Designing a nanobody against a YkgJ family cysteine cluster protein

A tyrosine on a helix is the most distinctive residue of this site, set among strands and loops that carry both hydrophobic and charged side chains. The target is a YkgJ family cysteine cluster protein from a Deltaproteobacteria bacterium, and the binder is a 118-residue nanobody. All structures and binding outcomes here are computed, not measured in a laboratory.

Target sequence: MSLDEFDSREIRCPRLGGEVNFKYCRTSEPPFCHRIIVCWAERMDIGTFLAENFTPEEIRSGLEKKSGDKLSQLLNIAAKSKS

Starting nanobody: EVQLVESGGGLVQPGGSLRLSCAASDYIFSYYSNGWYRQAPGKGREFVAAINRGGDTNYADSVKGRFTISRDNSKNTVYLQMNSLRAEDTAVYYCAALSHYYGDEDYWGQGTQVTVSS

Numbering runs sequentially along each chain, not by an antibody scheme. Mutations are always in the binder. Each candidate is built on and compared with the reference, the best design so far, which is initially the starting nanobody.

Is the Y31L+S33F+H100N+D104Q candidate a weaker or stronger partner for the target?

Prediction: Apparently neither. In CDR1, L31 reaches target L71, L74 and L75, and F33 rests on target S28. In CDR3, N100 hydrogen-bonds to target R15 and E29, and Q104 to target S72. These added contacts bring no clear predicted gain, so the reference stays.

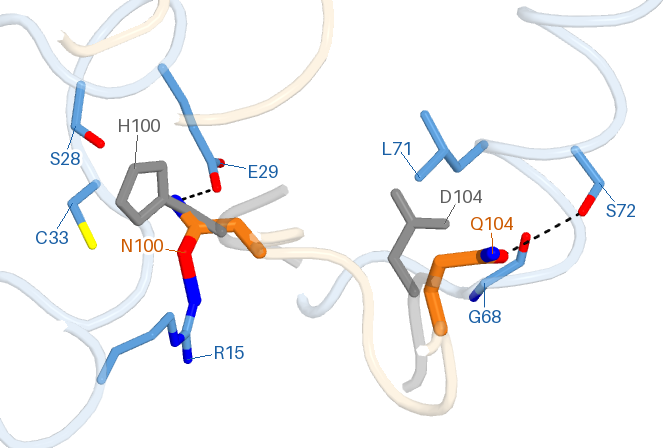
H100N+D104Q near target R15, E29, L71 and S72, with old side chains gray, new ones orange and target residues blue. In every panel, a dashed line is a polar contact in that particular model; only those that persist from model to model count as bonds in the text.

I need a binder at least as good as the reference. Does R53Y+G54T+D104N clear that bar?

Prediction: No, it falls short. In the reference's CDR2, R53 lies against target P30 and G54 shares a backbone hydrogen bond with target T27, while D104 in CDR3 only grazes target G68. The candidate cannot be placed reliably on the target, so the cause is uncertain.

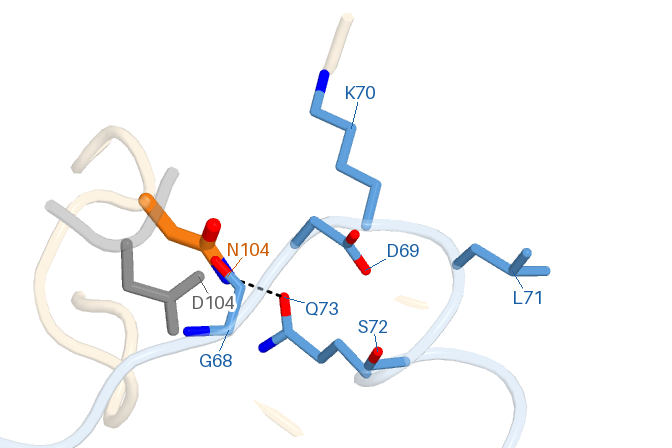
D104N beside target G68 through Q73.

May I ask whether D56V+L98M+Y101S is bad news for binding?

Prediction: No, it is expected to be good news. In CDR2, V56 gives up the aspartate's salt bridge to target K23 and hydrogen bond to T27, but still contacts target K23 and Y24. In CDR3, M98 settles against target L16, which the leucine hardly reaches.

Where binder Y101 leans on target K66, S101 hydrogen-bonds to target E29 and the backbones of H34 and K66. A small polar residue may fit these loops better, though the pose shifts and no mutation is tested alone. All three carry forward.

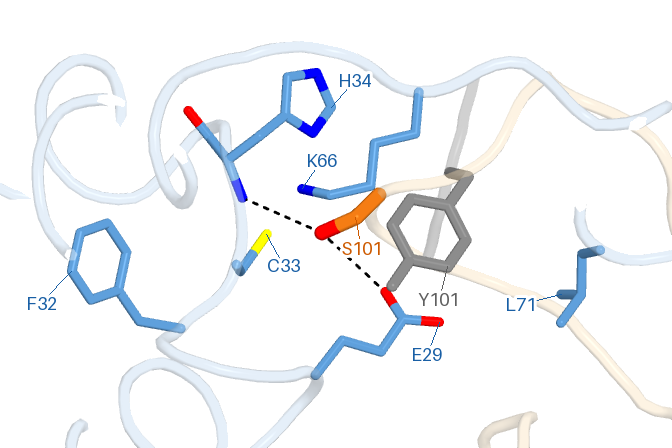
Y101S among target E29, H34 and K66.

Which better describes the G103Y candidate: a stronger binder than the reference, or a weaker one?

Prediction: A stronger binder, as modelled. This CDR3 position trades a backbone hydrogen bond with target K66 for packing against target G68 and D69, and neighboring binder Y102 gains contact with target K65. A side chain here probably covers loop surface that glycine leaves open. G103Y joins the reference.

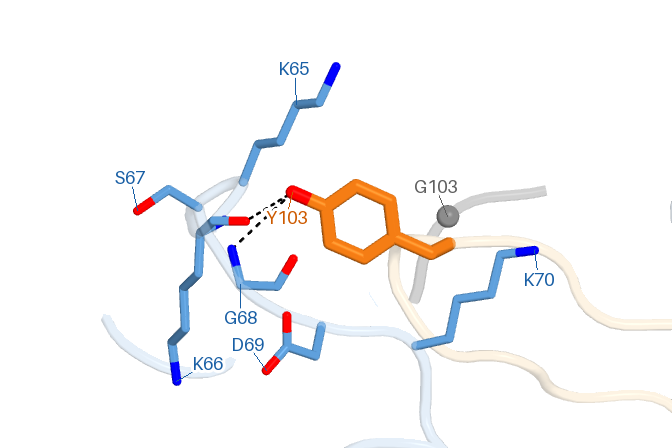
G103Y beside target K66, G68 and D69.

Y27M+Y32P: good idea or bad idea for binding?

Prediction: Bad idea; computed binding drops. Binder position 27 in CDR1 has no lasting contact either way. Binder Y32 touches target L71, whereas P32 meets target S28 and E29 in a shifted pose, and binder I28 and Y31 lose target L75. Proline may reshape CDR1, drawing it off these leucines.

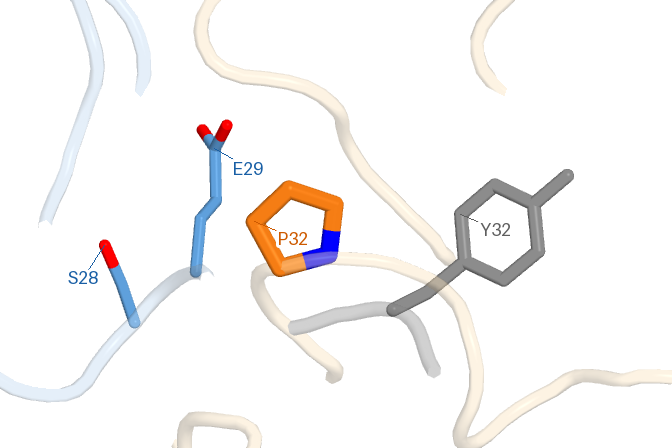
Y32P near target S28 and E29, with the old binder overlaid on the new pose.

Would you estimate that G54E+N58A improves, impairs or maintains binding?

Prediction: It likely improves it. In CDR2, E54 rests against target T27, which the glycine only brushes. A58 keeps the binder's contact with target V20 but gives up target Y24 and a hydrogen bond to the N21 backbone. Binder F47 and R53 gain contact with target G17 and S28, respectively. Better packing may outweigh the lost bond, and both mutations are kept.

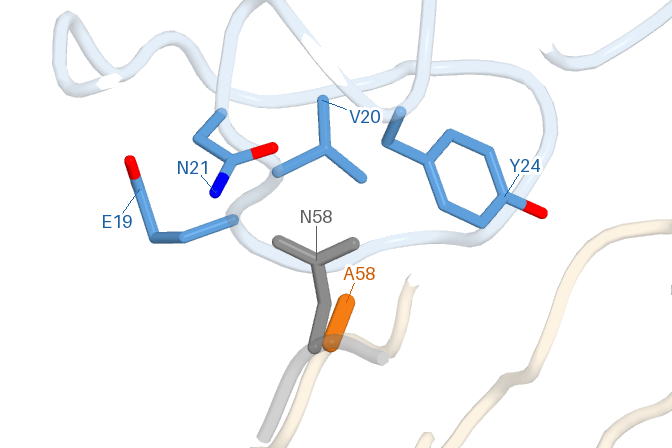
N58A beside target V20, N21 and Y24.

Is the Y31K+S33P candidate a weaker or stronger partner for the target?

Prediction: Weaker, it appears from the model. In CDR1, K31 loses the tyrosine's contact with target L75, and P33 cannot make the serine's hydrogen bond to target Y24. The pose moves, and binder H100 parts from target Y24 and S28. That indirect loss may matter as much as the local ones.

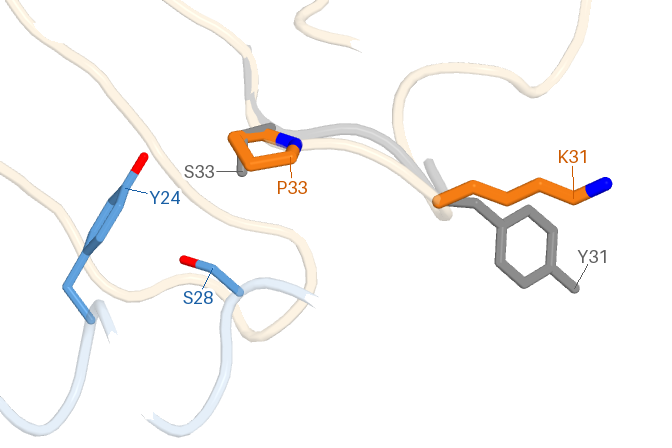
Y31K+S33P with target Y24 and S28, the old binder overlaid on the new pose.

I need a binder that at least matches the reference. Does I28T+Y31I+S99R+D104G qualify?

Prediction: Yes, and it is predicted to surpass it. In CDR3, R99 keeps the backbone hydrogen bond to target R15 and adds a salt bridge to target E29, while binder S101 regains bonds to target H34 and K66. The CDR1 mutations give up target L75, and binder position 104 stays out of steady contact.

The new charge pair is a plausible source of the gain, but it is not tested alone. All four mutations enter the reference.

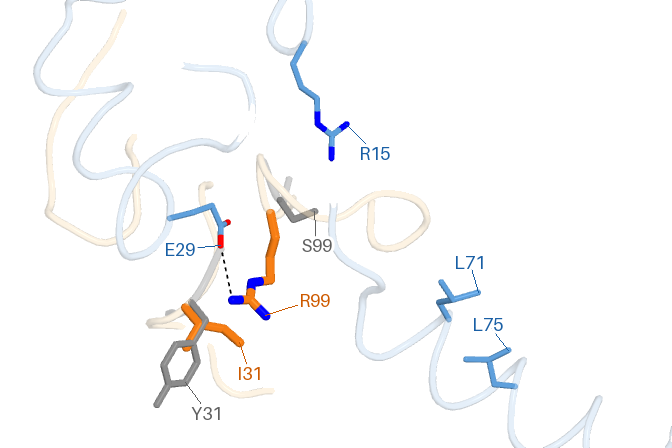
Y31I+S99R with target R15, E29, L71 and L75.

May I ask whether N52S+E54K+Y59F+Y103R is bad news for binding?

Prediction: Yes, very bad news, with far weaker binding expected. In CDR2, N52 hydrogen-bonds to target T27 and the Y24 backbone. The shorter S52 keeps the T27 bond but loses the one to Y24. Binder K54 still touches target T27, and F59 loses only a glancing contact with target E19.

Binder Y103 lies against target R15, H34 and K65 in the current reference, while R103 finds no steady partner, perhaps repelled by this basic patch. The pose also shifts, and the blame cannot be assigned to one mutation.

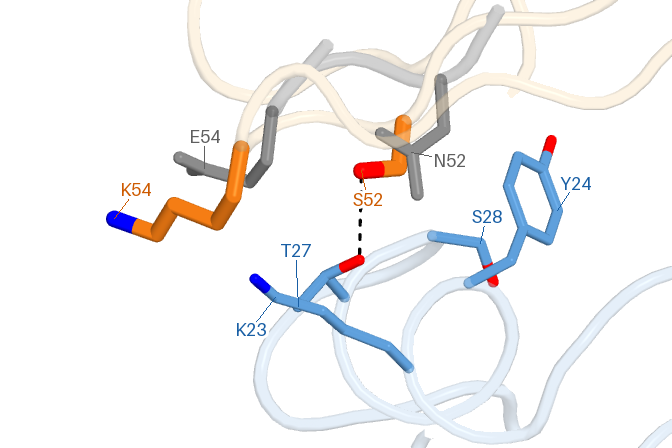
N52S+E54K beside target Y24, T27 and S28.

Which better describes S33T+N52I+H100N+G104E: a stronger binder than the reference, or a weaker one?

Prediction: A far weaker one, by computation. No dependable pose emerges, so any explanation rests on the reference. Isoleucine lacks the hydrogen-bonding amide of binder N52, and asparagine may not replace binder H100, which now nestles against target L16, Y24 and S28. Binder S33 and G104 have little contact to lose.

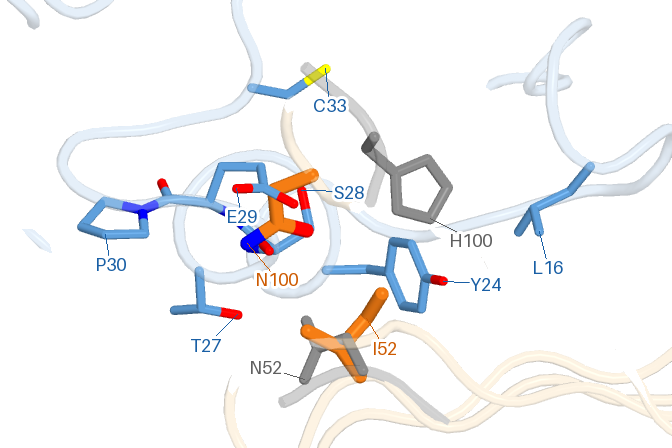
N52I+H100N overlaid on the earlier design's pose, near target L16, Y24, T27 and S28.

S33R+N52L: good idea or bad idea for binding?

Prediction: Bad idea; predicted binding drops sharply. The model finds no convincing placement. Leucine is close to asparagine in size, but its side chain cannot hydrogen-bond to target Y24 or T27. Arginine may also fit poorly where binder S33 skims target Y24 and S28.

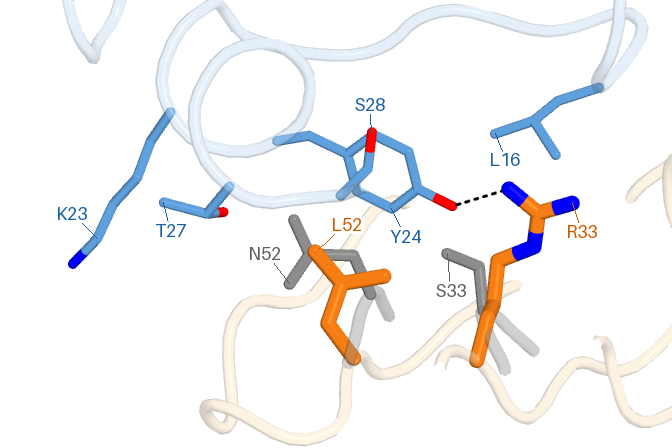
S33R+N52L near target Y24, T27 and S28.

Would you estimate that A50R+N52Q+V56I+Y102T improves, impairs or maintains binding?

Prediction: It likely impairs it severely. In the reference, binder A50 sits against target L16 and Y24, a largely hydrophobic spot that probably disfavors arginine. Glutamine keeps the amide of binder N52 but may overreach its partners. Binder V56 (on target K23 and Y24) and Y102 (on target E29 and K66) change too, and without a trustworthy pose the causes remain guesses.

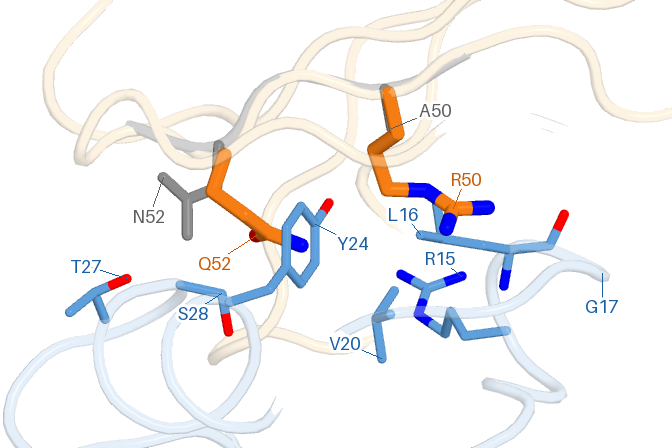
A50R+N52Q overlaid on the earlier design's pose, near target L16, Y24 and T27.

Is the S101E candidate a weaker or stronger partner for the target?

Prediction: Weaker, the model suggests. Binder S101 hydrogen-bonds to the backbones of target H34 and K66. Glutamate loses those bonds and brings a negative charge close to target E29. The salt bridge from binder R99 to E29 disappears, as does the hold of binder H100 on target Y24. Repulsion and extra bulk are the likely causes.

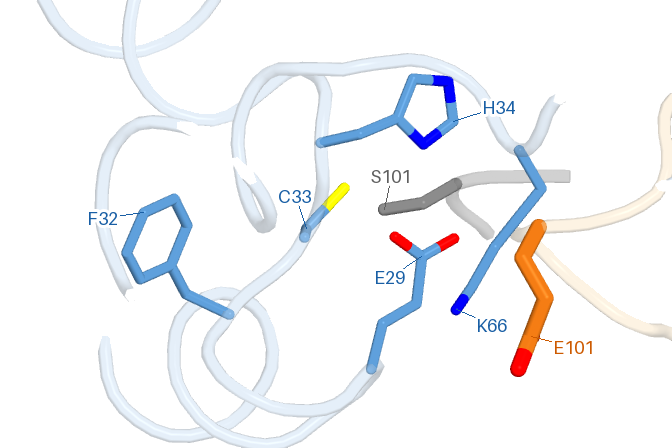
S101E among target E29, H34 and K66.

I need a binder no worse than the reference. Does I51T+V56R+Y102H+Y103R clear that bar?

Prediction: No, it falls far short. Its position on the target is unresolved. Judging from the reference, binder R56 would face target K23, and binder R103 target R15 and K65, so like charges may repel. Y102H also alters a residue lying on target E29 and K66, whereas binder I51 scarcely meets the target.

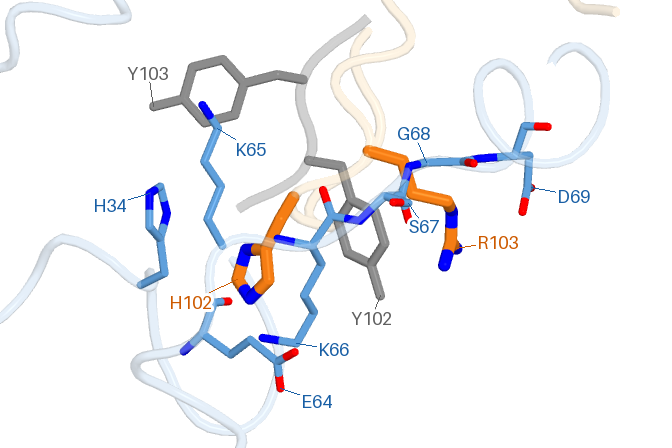
Y102H+Y103R overlaid on the earlier design's pose, near target H34, K65 and K66.

May I ask whether Y103V is bad news for binding?

Prediction: No, it is expected to be neither good nor bad. Valine loses the tyrosine's contacts with target R15 and H34, but keeps K65 and forms backbone hydrogen bonds with target K66 and G68. An aromatic ring therefore seems unnecessary here. The reference keeps Y103.

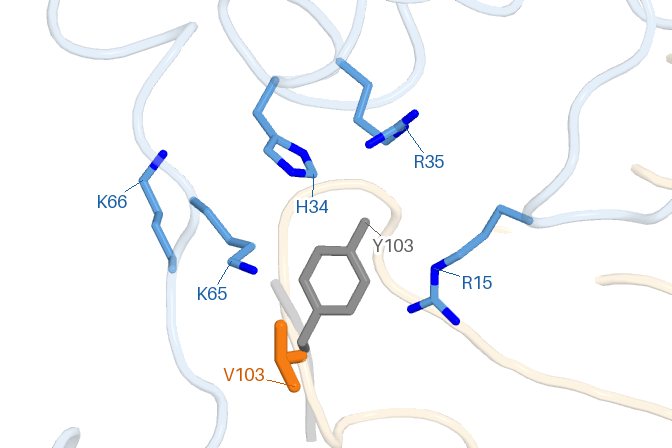
Y103V beside target R15, H34, K65 and K66.

Which better describes S33G+A50M+S101D: a stronger binder than the reference, or a weaker one?

Prediction: A weaker one, as computed. Binder M50 still contacts target L16 and Y24, and G33 loses only faint contacts. Binder D101, however, lacks the serine's hydrogen bonds, and the bridge from binder R99 to target E29 breaks again. The resemblance to S101E suggests that an acid is unwelcome here.

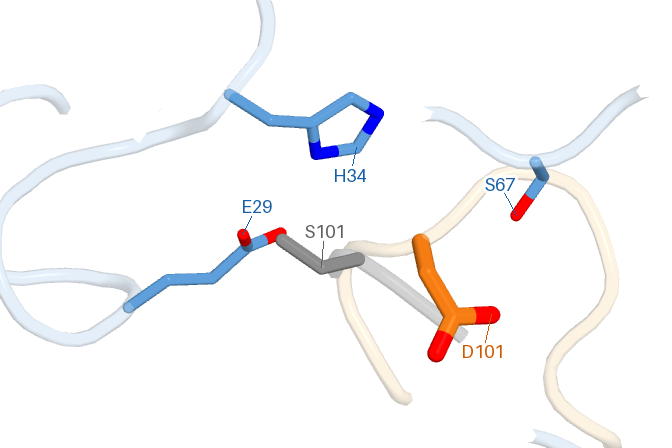
S101D near target E29, H34 and S67, with the old binder overlaid on the new pose.

N52L+H100Q+E105Y+D106Q: good idea or bad idea for binding?

Prediction: Bad idea; modelled binding falls steeply. No reliable complex is obtained. The candidate replaces binder N52 and H100, both hydrogen-bonded to target Y24, and binder E105, which touches target G68. It also removes the charge that pairs binder D106 with target R15. Any of these losses could contribute.

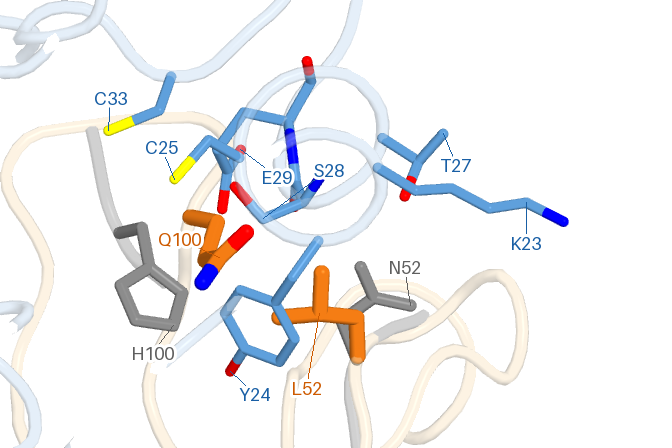
N52L+H100Q overlaid on the earlier design's pose, near target Y24, T27, S28 and E29.

The best design overall carries I28T+Y31I+G54E+D56V+N58A+L98M+S99R+Y101S+G103Y+D104G. It is predicted to bind far better than the starting nanobody, with a confidently modelled interface.

Final nanobody: EVQLVESGGGLVQPGGSLRLSCAASDYTFSIYSNGWYRQAPGKGREFVAAINREGVTAYADSVKGRFTISRDNSKNTVYLQMNSLRAEDTAVYYCAAMRHSYYGEDYWGQGTQVTVSS

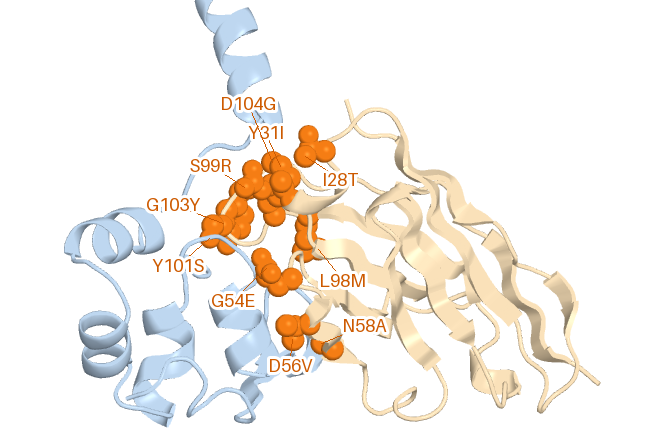
The whole final complex, with the target pale blue, the binder pale orange and side chains that differ from the start as orange spheres.

The predictions favor an interface carried by CDR2 and CDR3, supported by framework Y37 and F47 at target L16. In CDR2, they favor asparagine at 52, hydrogen-bonded to target Y24 and T27. Every candidate replacing it fares far worse, though always with other mutations present. Around it, the best design places compact nonpolar A50, V56 and A58 against target L16, V20, K23 and Y24, and E54 against target T27.

In CDR3, the favored combination has hydrophobic M98 on target L16, positive R99 paired with target E29, H100 against target Y24, and acidic D106 paired with target R15. Small, polar S101 bonds to the target's loop backbone, Y102 lies on target E29 and K66, and either tyrosine or valine serves at binder position 103.

The predictions argue against acids at binder position 101 and, less certainly because the mutations come in groups, against arginine at 50, 56 or 103 and proline at 32 or 33. CDR1 contacts with the target's leucines appear dispensable, and adding contacts does not by itself improve predicted binding.